Student: What surface does this minibinder cover?

Tutor: A patch of helices, strands and loops on Chromosome segregation in meiosis protein 2 from Eremothecium gossypii, where hydrophobic side chains lie among polar and charged ones. All structures and binding effects here are computed, not measured.

Student: The target sequence is: MYIRVLEKLTDTALSAHLISIYRDYLPTQGTSLPKVVYIDCKNSFPIRTFHAHLATAPSALSVTSEQIMENVRVVVCLDLTELRKAIQTLSHSLAVERASSKETDPSSTSTTFVILCGLDAMYRATHLVDHLLAHQQLNDSLLRLRILAAEQESGALQTDILLPRAEFPRAASTLLYKEASNSTHPIKKPRSSWYGSGNMLGDYIIKFYTD

The starting binder is: MSKRKSKKELLKEIKEAKKKAEDKLKDNPEMLKNTKKTLDDLEELLKEGSRMIVQFQISTIKVLLN

Taking that as the first reference, what does F56K do in the binder's third helix?

Tutor: It is predicted to boost binding and becomes the reference. Binder Phe56 rests against target Val72, whereas lysine hydrogen-bonds to the backbone of target Met69 and Val72. Those carbonyls probably suit a flexible donor better than a ring, even though binder Thr60 loses its hydrogen bond to target Val74.

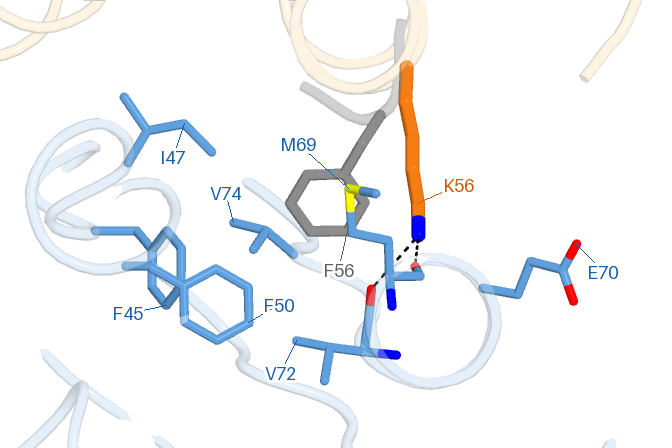
F56K, with the old side chain gray, the new one orange and target residues, including Met69 and Val72, blue. Only one of the repeated predictions is pictured each time, with dashes for its possible hydrogen bonds; only those that persist from model to model count as bonds in the text.

Student: What about M52R/I53F in the same helix?

Tutor: The pair is predicted to be neutral and is not kept. Binder Met52 has no stable partner, while arginine forms a salt bridge with target Glu70. Binder Phe53 retains isoleucine's contacts with target Ile47 and Met69 but loses His51. Polar contacts shift elsewhere too, so gains and losses may cancel.

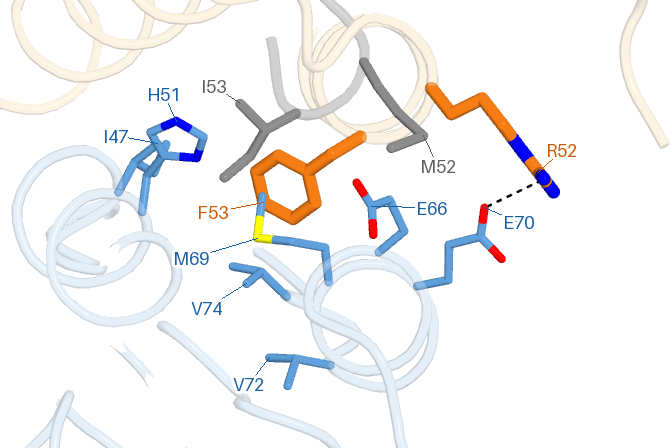
M52R/I53F beside target Ile47, His51, Met69 and Glu70.

Student: And N28H, in the loop after the binder's first helix?

Tutor: This variant comes out ahead in the prediction and is the new reference. Asparagine only grazes target Leu78, while histidine lies against it, plausibly because a ring offers a broader surface. Binder Met31 also reaches target Val76, binder Gln57 meets target Ile47, and binder Thr60 regains its hydrogen bond.

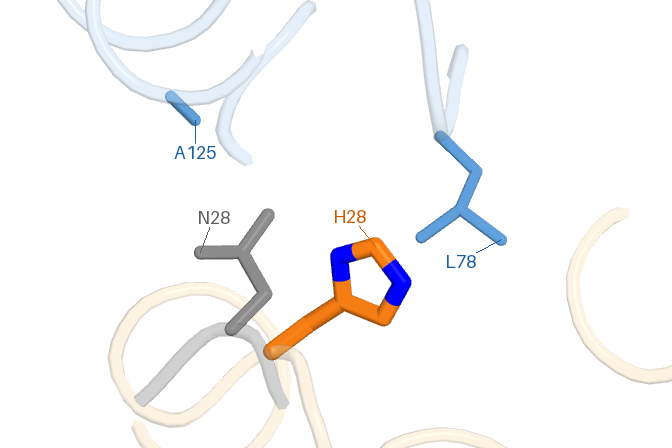
N28H with target Leu78 and Ala125.

Student: How does D41R fare in the binder's second helix?

Tutor: It is predicted to be strongly deleterious and is dropped. Binder Asp41 sits against target Arg48, but with arginine there the binder cannot be placed reliably. Repulsion between positive charges is a reasonable guess, though no trustworthy new contacts support it.

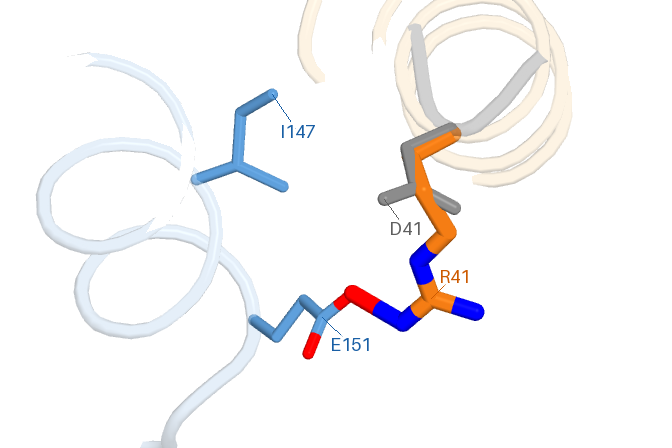
D41R, with the old binder laid onto the new pose and target Ile147 and Glu151 drawn.

Student: What if R4I, near the binder's amino terminus, accompanies I53F?

Tutor: R4I/I53F leaves predicted binding about the same, so the reference stays. Neither residue at binder position 4 holds a target contact. Binder Phe53 adds target Phe50 and Leu54 to isoleucine's partners, but binder Lys56 loses its hydrogen bond to target Met69. Wider contact need not bring a gain.

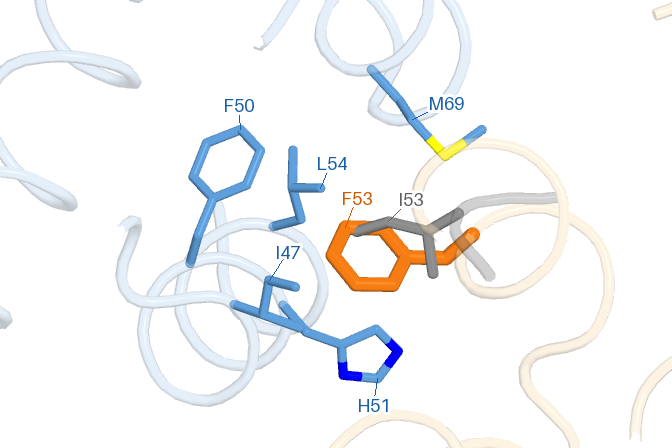
I53F among target Ile47, Phe50, His51, Leu54 and Met69.

Student: What happens with L45H in the second helix?

Tutor: It comes out far behind in the prediction and is discarded. Binder Leu45 nestles against target Ile47, Arg48 and His51, and the histidine variant has no dependable bound arrangement. This spot probably suits an aliphatic side chain better than a polar ring.

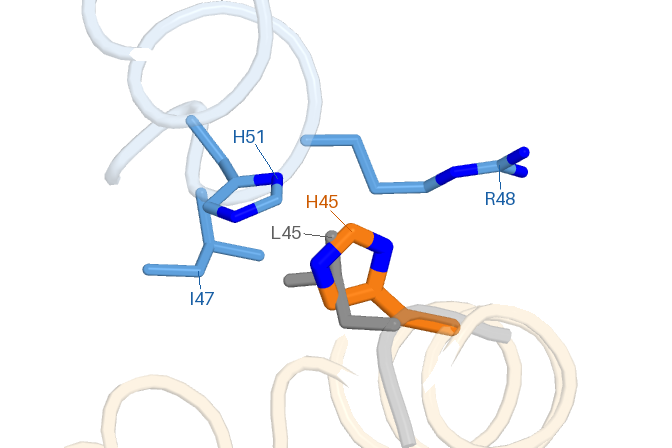
L45H with target Ile47, Arg48 and His51.

Student: And I53F/Q57F, a turn apart on the third helix?

Tutor: Together they are predicted to be slightly beneficial, and both enter the reference. Binder Phe53 again extends to target Phe50 and Leu54. Where binder Gln57 touches only target Ile47, phenylalanine also meets Phe45, Phe50 and Val74. The rings seem to cover this hydrophobic patch more fully, although this variant cannot separate their contributions.

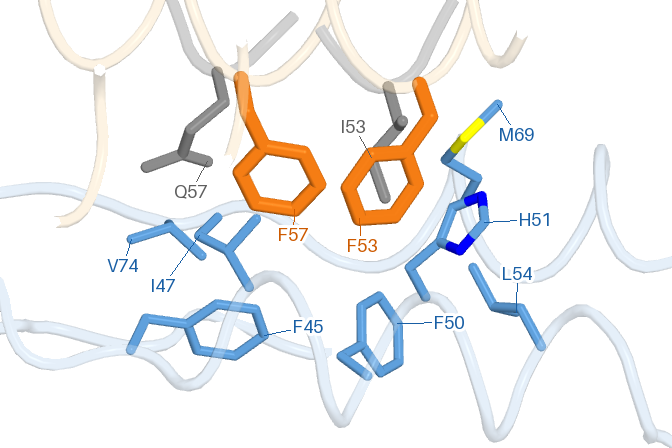
I53F/Q57F among target Phe45, Ile47, Phe50, Leu54 and Val74.

Student: What does M52R do alone?

Tutor: It is predicted to be neutral, so methionine stays. Binder Met52 just brushes target Met69, and arginine pairs with target Glu66. The salt bridge may only repay the cost of taking those charges out of water.

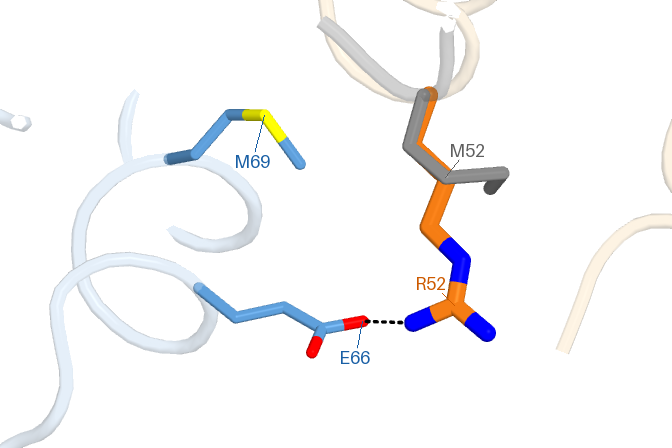
M52R near target Glu66 and Met69.

Student: How about S50H, in the loop before the third helix?

Tutor: It comes out level in the prediction and is not adopted. Serine and histidine both touch target His51 and hydrogen-bond to it, so the larger residue apparently does the same job.

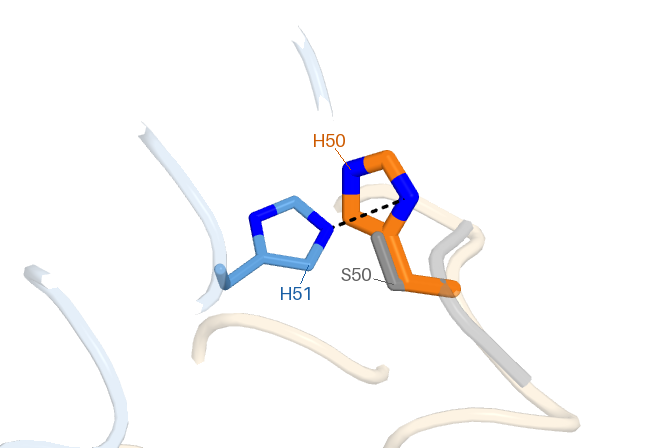
S50H beside target His51.

Student: What of E44Q/T60L, spanning the second and third helices?

Tutor: That pair is predicted to diminish binding, and the reference stands. Binder Glu44 forms a salt bridge with target Arg48, which glutamine hardly touches. Binder Leu60 still contacts target Val74 but lacks threonine's hydroxyl for bonding to its backbone. Binder Lys56 also loses its bond to target Val72. Lost polar contacts are a likely cause, but neither mutation can be blamed individually.

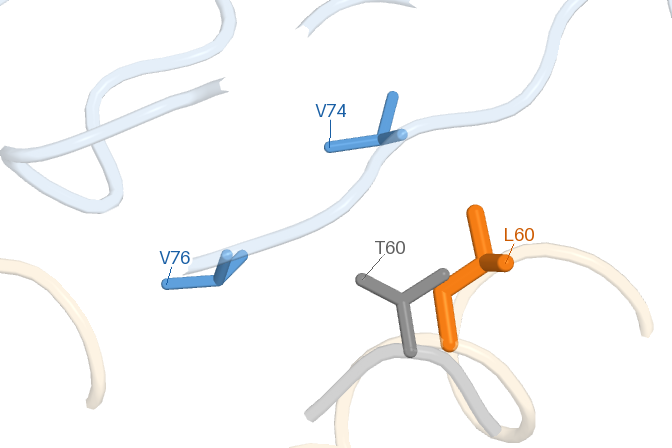
T60L with target Val74 and Val76.

Student: And E44R/S50Q?

Tutor: It comes out slightly behind in the prediction and is set aside. Binder Gln50 preserves serine's contacts with target His51. Binder Arg44, however, replaces a salt bridge with a positive charge near target Arg48, and binder Glu48 loses its own bridge to that residue. Repulsion is plausible, though the mutations are not separated.

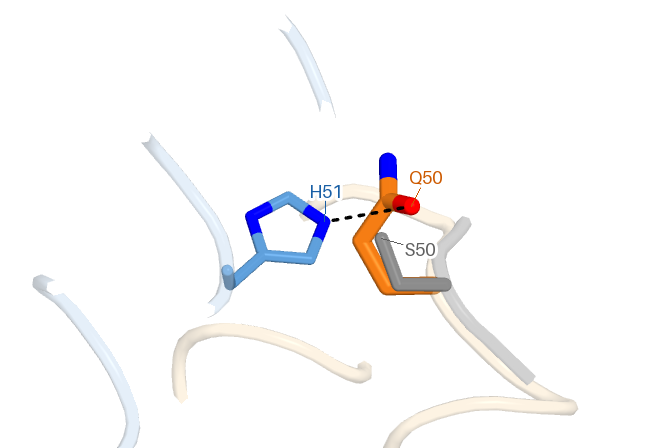
S50Q beside target His51.

Student: What does L25I do in the first helix?

Tutor: Predicted binding hardly moves, and leucine remains. Both isomers lean on target Leu78, suggesting that the branching matters little here.

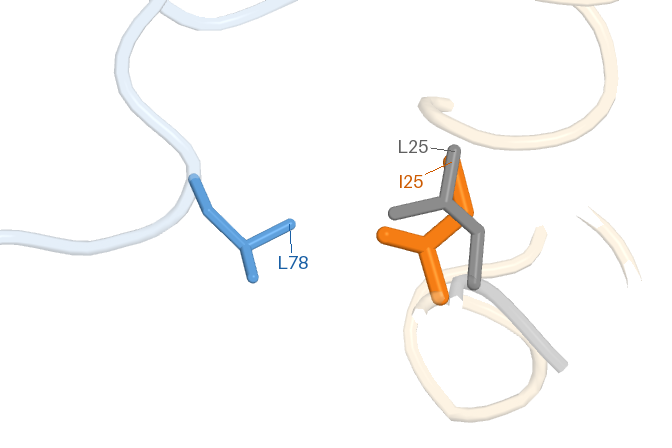
L25I next to target Leu78.

Student: What about reverting the loop with H28N?

Tutor: The reversal is predicted to be slightly deleterious, so histidine stays. Asparagine again only skims target Leu78, while binder Leu25 and Met31 lose touch with target Leu78 and Val76, respectively. This agrees with N28H and suggests that the ring helps seat its neighbours.

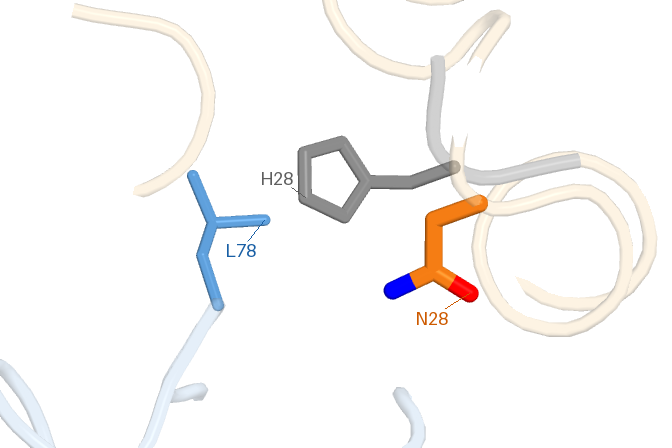
H28N next to target Leu78.

Student: And S2P/F53I, altering the amino terminus and restoring isoleucine in the third helix?

Tutor: This variant is predicted to be neutral, leaving the reference unchanged. Binder position 2 has no lasting contact either way. Binder Ile53 gives up target Phe50 and Leu54 but keeps Ile47, His51 and Met69. With the earlier neutral I53F variants, this hints that Q57F matters more in I53F/Q57F, though it never appears alone.

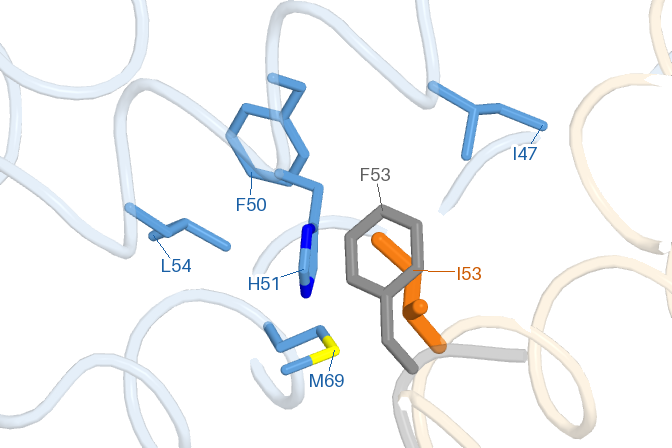
F53I among target Ile47, Phe50, His51, Leu54 and Met69.

Student: How does H28Y/E48K fare, in the loop and second helix?

Tutor: It comes out about even in the prediction and is not carried forward. Tyrosine covers target Leu78 as histidine does. Binder Lys48 loses glutamate's salt bridge to target Arg48, but binder Asp41 gains one, perhaps compensating.

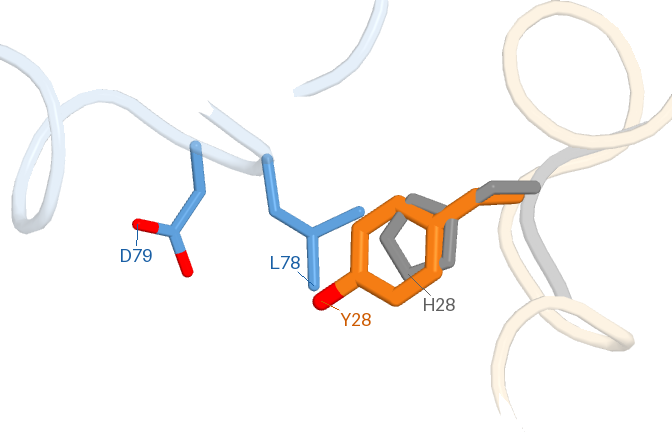
H28Y with target Leu78 and Asp79.

Student: Which design is best overall?

Tutor: The one carrying N28H/I53F/F56K/Q57F. It comes out far ahead of the start in the prediction, with a confidently modelled interface.

Its sequence is: MSKRKSKKELLKEIKEAKKKAEDKLKDHPEMLKNTKKTLDDLEELLKEGSRMFVQKFISTIKVLLN

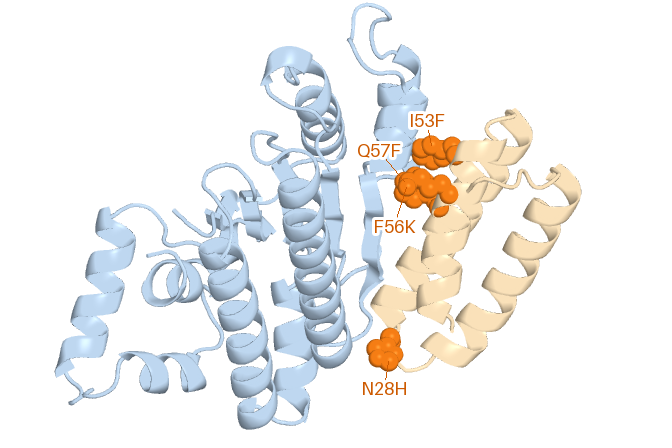
The whole final complex, with the target pale blue, the binder pale orange and side chains that differ from the start as orange spheres.

Student: So what does this target want from a binder?

Tutor: The predictions favor hydrophobic coverage bordered by well-placed polar groups. Binder Leu45 lies against target Arg48 and His51, and binder Phe57 covers the patch around target Phe45, Ile47 and Phe50, helped by either phenylalanine or isoleucine at binder position 53. A ring at binder position 28, histidine or apparently tyrosine, suits target Leu78.

They also favor hydrogen-bond donors facing the target's backbone: binder Lys56 for target Met69 and Val72 and, less certainly, binder Thr60 for target Val74. Acidic residues suit the surroundings of target Arg48, although binder Glu48 seems replaceable. Binder positions 25, 50 and 52 appear tolerant of the substitutions seen.

Above all, the predictions argue against arginine at binder position 41 and histidine at 45. More tentatively, since the evidence comes from paired mutations, they discourage removing the acid at 44 or the hydroxyl at 60.